Biochemist: How does a helical binder grip a sheet where aromatic and aliphatic side chains lie among histidines, hydroxyls and acids? It has to cover greasy surface without stranding polar groups. The target is a bacterial S-adenosylmethionine decarboxylase: MKITTVSFLFSEGEHDLLNDKQAVHDLLHDIVKVANLTPLDYSVHAFEPQGLSATLILSESHIALHTWPEDGTGYVLLSSCMQPDENFIPAASDLIQKAFRASVNTAKELV

The starting design is a 78-residue minibinder: SDEEKYAAIAYYTLFDLFEMFPEIKESFAENGIPEEDLEEVAASKEGRRRALSLLEEQYEKEGKDPHIEAGIRVHRRQ

Structural biologist: It lays its first and fifth helices against the target's strands. All structures and binding changes here are computed, and none is confirmed by measurement.

Biochemist: The first round is His75Leu, at a fifth-helix position with no steady target contact. Does it make a weaker binder?

Structural biologist: Stronger, in fact, by prediction, so it becomes the running best. Leucine makes no lasting contact either. Binder Asp2 now meets target His45, and binder His67 loses a backbone hydrogen bond to target Tyr75, but neither clearly explains the gain.

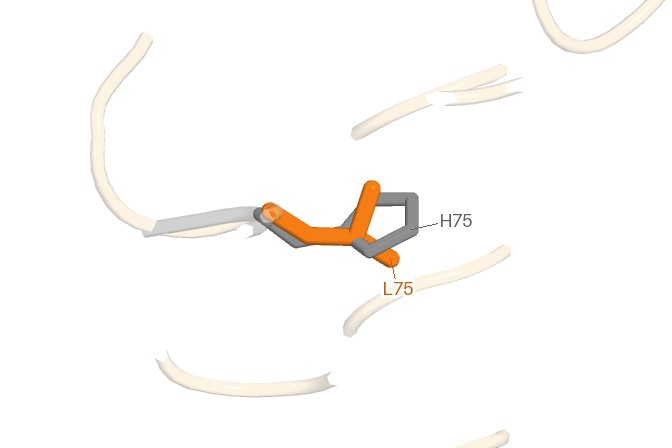
His75Leu is shown with the old side chain gray and the new one orange; target residues, blue in close-ups, are too distant to appear here. These views use one predicted model apiece and draw its polar contacts as dashes; a bond that most other predictions lack is treated as absent in the text.

Biochemist: In the first helix, binder Tyr6 rests against target His45. Does Tyr6Phe gain or lose affinity?

Structural biologist: Neither; predicted affinity is about unchanged, and tyrosine stays. Phenylalanine touches target His45 and Phe47, while binder Lys5 slips off that histidine. The hydroxyl seems dispensable.

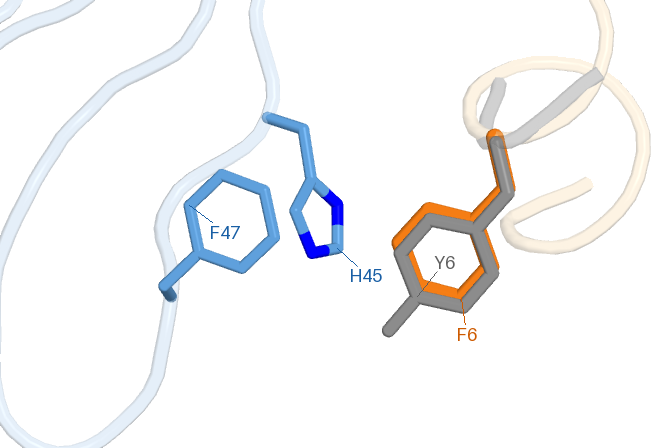
Tyr6Phe is shown with target His45 and Phe47.

Biochemist: Further along, binder Phe15 leans on target His62. How does Phe15Met change binding?

Structural biologist: It leaves modelled binding much as it is. Methionine finds no steady partner, and binder Asp16 fits less snugly against target His62, apparently at little cost.

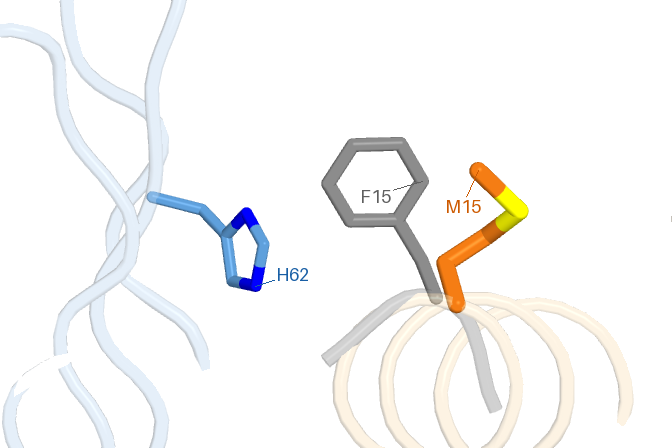
Phe15Met is shown with target His62.

Biochemist: Can Phe15Ser, swapping that same ring for a small polar group, be regarded as beneficial?

Structural biologist: No, it is predicted to be inconsequential, so Phe15 stays. Serine also loses touch with target His62, suggesting that this contact contributes little.

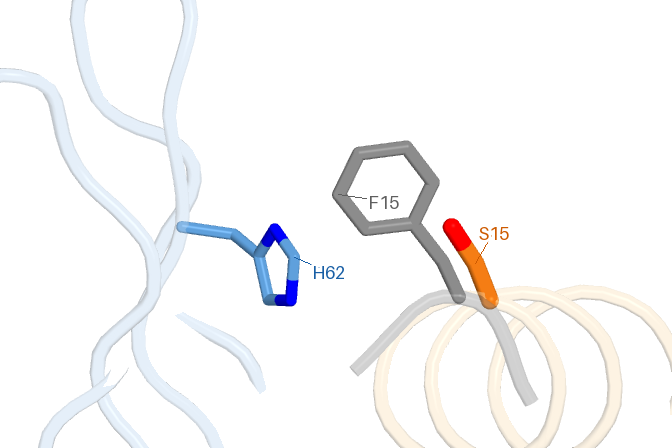
Phe15Ser is shown with target His62.

Biochemist: Binder Asp16 hydrogen-bonds to target His62 and Ser79 and touches Leu77. Does Asp16Tyr weaken binding?

Structural biologist: Yes, the prediction is a weaker binder. Tyrosine reaches target Thr5 and Leu78, and hydrogen-bonds to His62 and the backbones of His62 and Leu77. But the bond to target Ser79 goes, and binder Tyr12 leaves target Thr55. A compact carboxylate probably suits this polar spot better than a bulky ring.

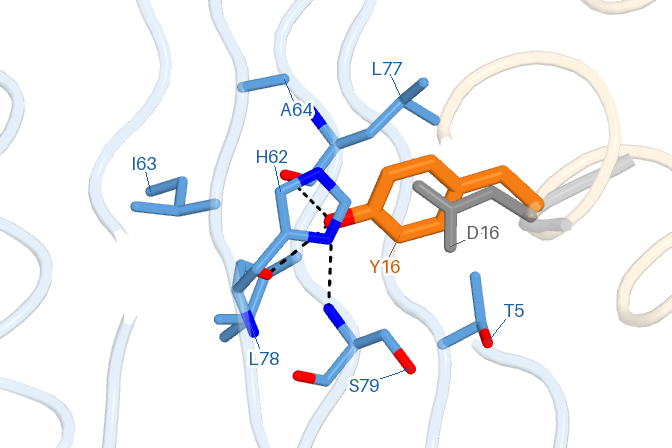
Asp16Tyr is shown with target Thr5, His62, Leu77, Leu78 and Ser79.

Biochemist: Asp16Phe replaces the same aspartate, together with Glu19Leu, where the glutamate grazes target Ile3 and Thr5. Is affinity gained or lost?

Structural biologist: Predicted affinity is lost. Phenylalanine covers target His62, Leu77 and Ser79 without hydrogen bonds, leucine only skims the surface, and binder Phe15 leaves target His62. Covering unsatisfied polar groups may be the cost, though the substitutions aren't separated.

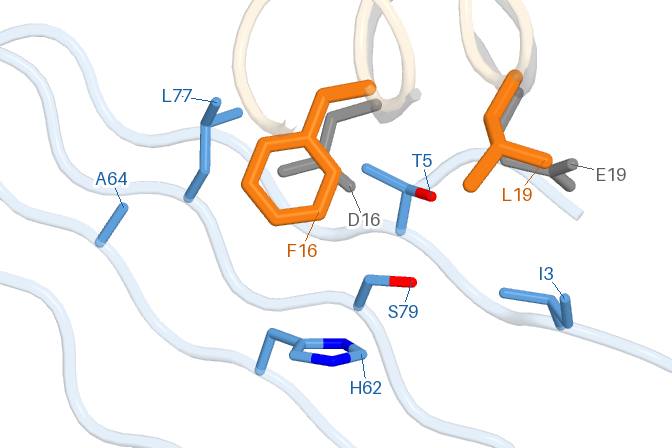
Asp16Phe and Glu19Leu are shown with target Ile3, Thr5, His62, Leu77 and Ser79.

Biochemist: Binder Ala8 has no steady contact, while His67, in the fifth helix, hydrogen-bonds to target Ser7 and touches Leu9 and Lys108. What do Ala8Lys and His67Gln do together?

Structural biologist: They boost predicted binding and join Leu75 in the running best. Lysine forms a salt bridge with target Asp41, and glutamine keeps only the bond to target Ser7. Binder Arg77 adds hydrogen bonds to target Ser53 and the Leu52 backbone. The new charge pair plausibly helps, but neither substitution can take sole credit.

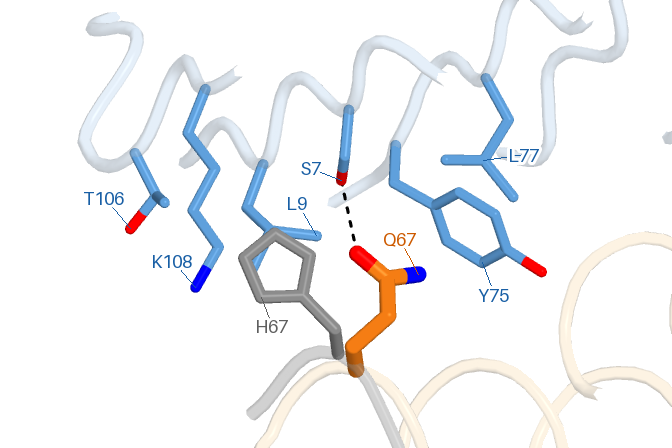
His67Gln is shown with target Ser7, Leu9, Tyr75 and Lys108.

Biochemist: Binder Ile9 touches target Ser53. Binder Arg77 lies against target Phe47 and Trp68, bonding to Ser53 and the Leu52 and Thr67 backbones. Is Ile9Leu with Arg77Glu beneficial?

Structural biologist: No, it is detrimental in the model. Leucine still touches target Ser53, but the pose shifts, and glutamate sits against target His45 and Phe47, hydrogen-bonding to the histidine. Binder Lys5 and Gln67 lose their hydrogen bonds. Glutamate cannot donate to backbone carbonyls as arginine can, which may matter, though leucine could share the blame.

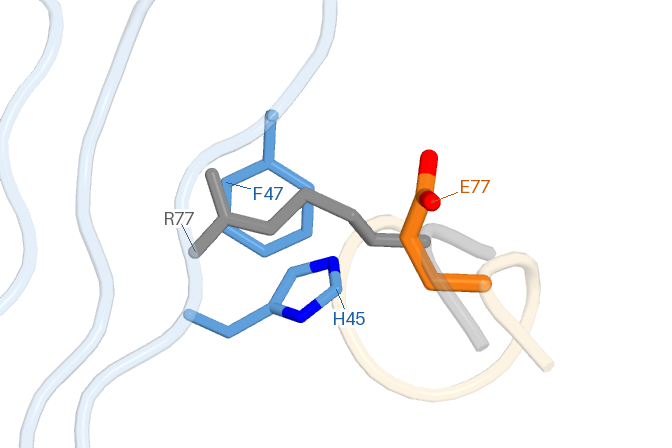
Arg77Glu is shown with target His45 and Phe47, the old binder laid onto the new pose.

Biochemist: Binder Arg73, in the fifth helix, lies on target Trp68, salt-bridges to Asp71 and hydrogen-bonds to Thr73. Does Arg73Ile make a weaker binder?

Structural biologist: Yes, a far weaker one, by prediction. Isoleucine keeps only target Trp68, and binder Arg77 loses its bonds to target Leu52 and Ser53. Branching close to the backbone may fit poorly here and disturb that neighbor.

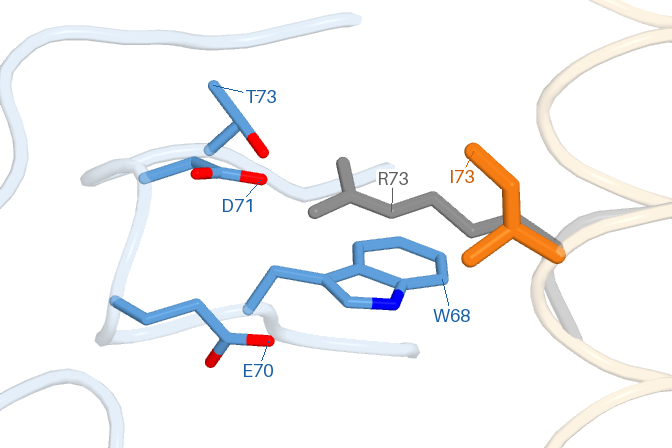
Arg73Ile is shown with target Trp68, Glu70, Asp71 and Thr73.

Biochemist: Does Arg73Leu, replacing that same arginine, gain or lose affinity?

Structural biologist: Neither; computed affinity is about the same, and arginine stays. Leucine also keeps only target Trp68, but binder Arg77 holds its bonds and binder Lys8 adds one to target Ser43. The salt bridge to target Asp71 therefore looks dispensable, and shape may matter more.

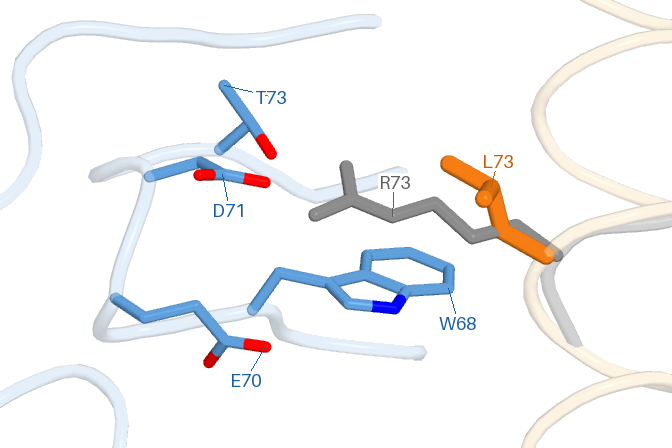
Arg73Leu is shown with target Trp68, Glu70, Asp71 and Thr73.

Biochemist: How does Arg73Phe, putting a ring beside target Trp68, change binding?

Structural biologist: It erodes predicted binding severely. Phenylalanine touches the tryptophan, but the arginine's polar contacts go, and binder Arg77 again loses target Leu52 and Ser53. A rigid ring may unsettle this region much as isoleucine seems to.

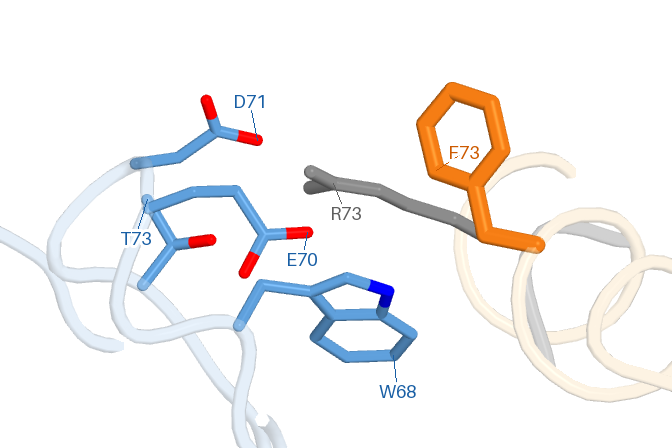
Arg73Phe is shown with target Trp68, Glu70, Asp71 and Thr73.

Biochemist: Binder Asp2, at the start of the first helix, just brushes target His45. Is Asp2Glu beneficial?

Structural biologist: No, it is inconsequential in the prediction and isn't kept. Glutamate settles against the histidine, binder Phe15 reaches target Ile3, and binder Arg77 meets target Gly51 while losing its Leu52 and Ser53 bonds. These changes may cancel, so losing those bonds isn't always costly.

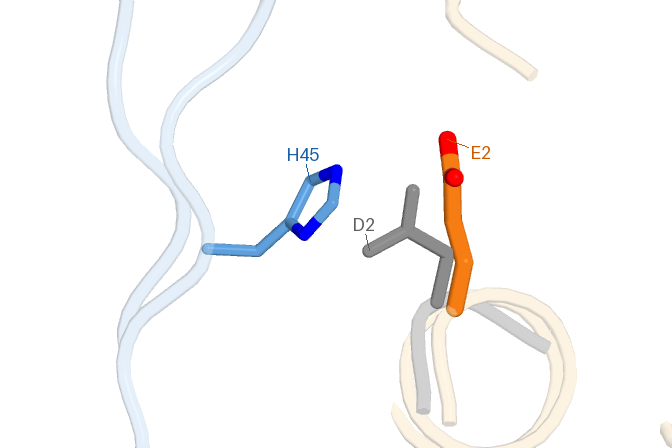
Asp2Glu is shown with target His45.

Biochemist: Binder Ala70 sits against target Tyr75, and binder Arg77 has its hydrogen-bond network beside target Phe47 and Trp68. Do Ala70Glu and Arg77Phe weaken binding?

Structural biologist: Yes, predicted binding is far weaker. The binder can't be placed reliably, so its new contacts are unknown. Crowding a charge against the tyrosine or removing arginine's donors could each be responsible.

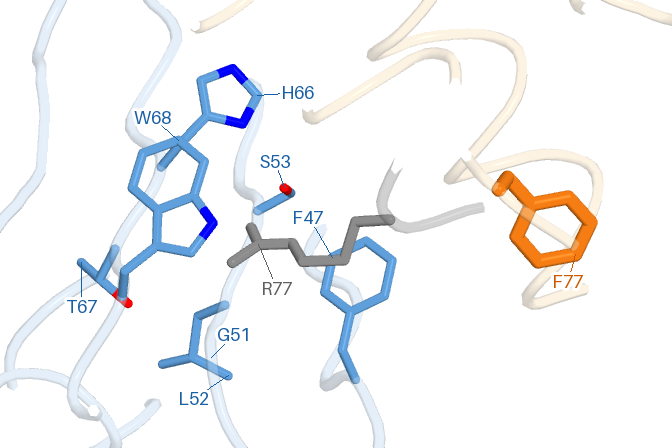
Arg77Phe is shown with target Phe47, Leu52, Ser53, Thr67 and Trp68, the variant laid onto the earlier design's pose.

Biochemist: Binder Lys8 pairs with target Asp41, and binder Gln67 bonds to target Ser7. Does Lys8Val with Gln67His gain or lose affinity?

Structural biologist: It loses predicted affinity. Histidine keeps target Ser7 and recovers Leu9 and Lys108, but valine has no steady partner. Binder Val74 leaves target Tyr75, and binder Arg77 loses target Leu52 and Ser53. This largely undoes the earlier paired change, without showing which position matters more.

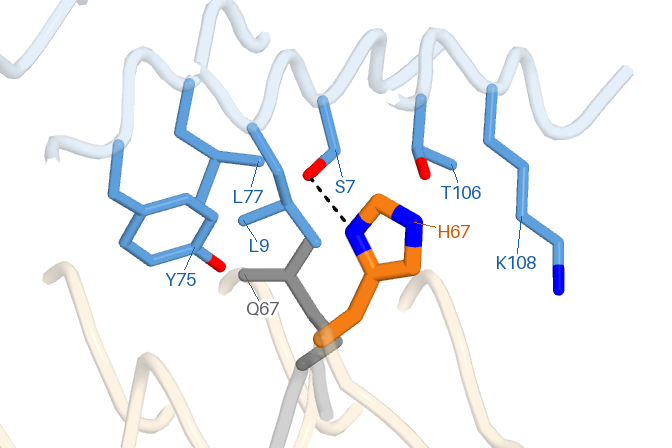
Gln67His is shown with target Ser7, Leu9, Tyr75 and Lys108.

Biochemist: Lys8Asn and Asp16Asn neutralize the binder's partners for target Asp41 and for target His62 and Ser79. How does binding change?

Structural biologist: Modelled binding erodes. Binder Asn8 makes no lasting contact, while Asn16 keeps target Leu77 and the His62 hydrogen bond but loses Ser79. Binder Val74 also leaves target Tyr75. Either missing charge, or both, could account for the loss.

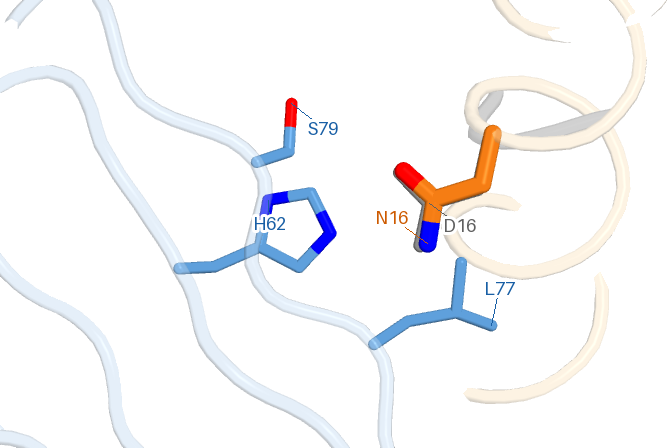
Asp16Asn is shown with target His62, Leu77 and Ser79.

Biochemist: Binder Ile9 touches target Ser53, and binder Arg73 engages target Trp68, Asp71 and Thr73. Is Ile9Thr with Arg73Lys beneficial?

Structural biologist: No, it is predicted to be detrimental. Threonine only grazes target Ser53, Thr55 and His66. Lysine keeps target Trp68 and the salt bridge but loses Thr73, and binder Val74 leaves target Tyr75. Threonine may underfill its space, though its effect isn't isolated.

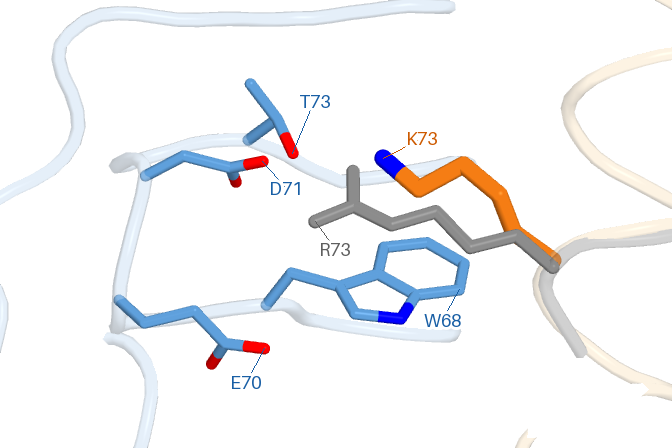
Arg73Lys is shown with target Trp68, Glu70, Asp71 and Thr73.

Biochemist: Arg73Glu reverses the charge that pairs with target Asp71. Does it make a weaker binder?

Structural biologist: Stronger, in fact, by prediction, and it becomes the running best. Glutamate keeps only target Trp68, while binder Lys8 gains a hydrogen bond to target Ser43. Leucine does the same without a gain, so the contacts don't explain this result.

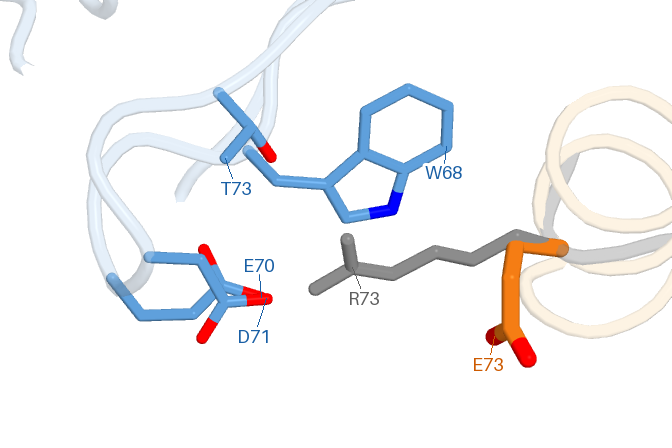
Arg73Glu is shown with target Trp68, Glu70, Asp71 and Thr73.

Biochemist: Binder Glu73 now rests on target Trp68, and Gln78, in the binder's tail, brushes target Phe47. Does Glu73Arg with Gln78Leu gain or lose affinity?

Structural biologist: It gains predicted affinity, and both are carried forward. Arginine recovers target Asp71 and Thr73, and leucine settles against target Phe47. Binder Lys5 nestles against target Val44, while binder Tyr6 and Lys8 lose target Phe47 and Ser43, respectively. Only Leu78 distinguishes this design from the running best before Arg73Glu, so the advance over that one probably comes from leucine covering the aromatic ring.

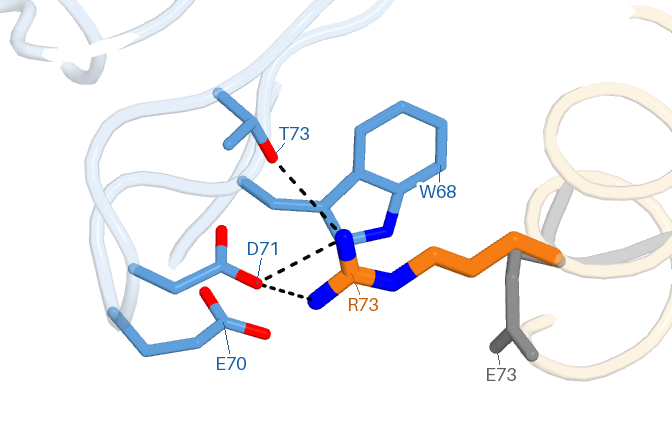
Glu73Arg is shown with target Trp68, Glu70, Asp71 and Thr73.

Biochemist: Binder Glu19 now touches target Ile3. How does Glu19Asp change binding?

Structural biologist: It leaves expected binding about as it is, so glutamate stays. Aspartate keeps target Ile3 and hydrogen-bonds to Thr5, but binder Asp16 loses its bond to target Ser79, perhaps an even trade.

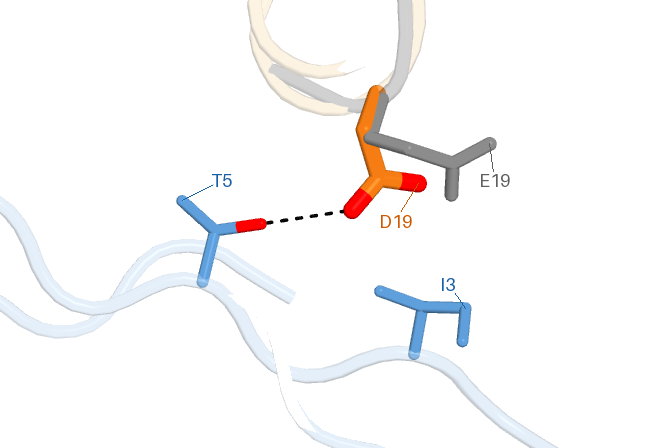
Glu19Asp is shown with target Ile3 and Thr5.

Biochemist: Which design is best overall?

Structural biologist: The one carrying Ala8Lys, His67Gln, His75Leu and Gln78Leu. It is predicted to bind far better than the start, with a confidently modelled interface: SDEEKYAKIAYYTLFDLFEMFPEIKESFAENGIPEEDLEEVAASKEGRRRALSLLEEQYEKEGKDPQIEAGIRVLRRL

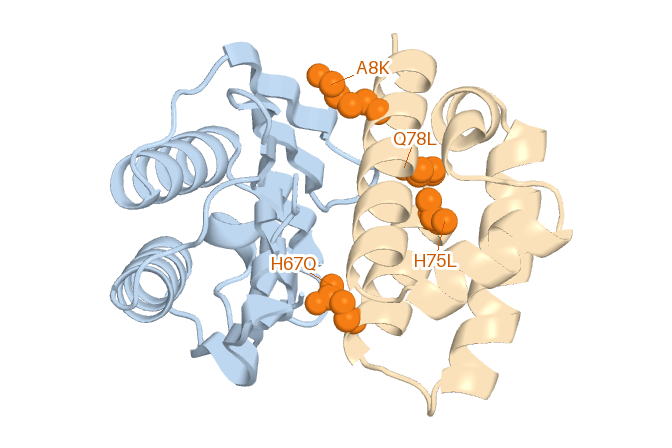
The whole final complex shows the target in pale blue and the binder in pale orange, with side chains that differ from the start as orange spheres.

Biochemist: So what does this target want from a binder?

Structural biologist: Along the binder's first helix, the predictions favor Lys8 opposite target Asp41 and a compact Asp16 bonding to target His62 and Ser79. Between them, binder Ile9 and the unvaried Tyr12 cover the sheet around target Ser53, Thr55 and Ile57. Binder positions 2, 6, 15 and 19 tolerate the single substitutions tried.

At the binder's other end, they favor Gln67 by target Ser7, a small Ala70 against target Tyr75, and Arg77 lying on target Phe47 and Trp68 while donating hydrogen bonds. Leucine suits binder position 78, beside that phenylalanine, and also position 75, for unclear reasons. Binder position 73 seems to need a flexible side chain against target Trp68 more than a particular charge, since arginine, glutamate and leucine all serve.

The predictions disfavor isoleucine or phenylalanine at binder position 73 and aromatic rings at 16. They also argue against giving up binder Lys8, Ile9, Gln67, Ala70 or Arg77, though that evidence comes entirely from paired substitutions.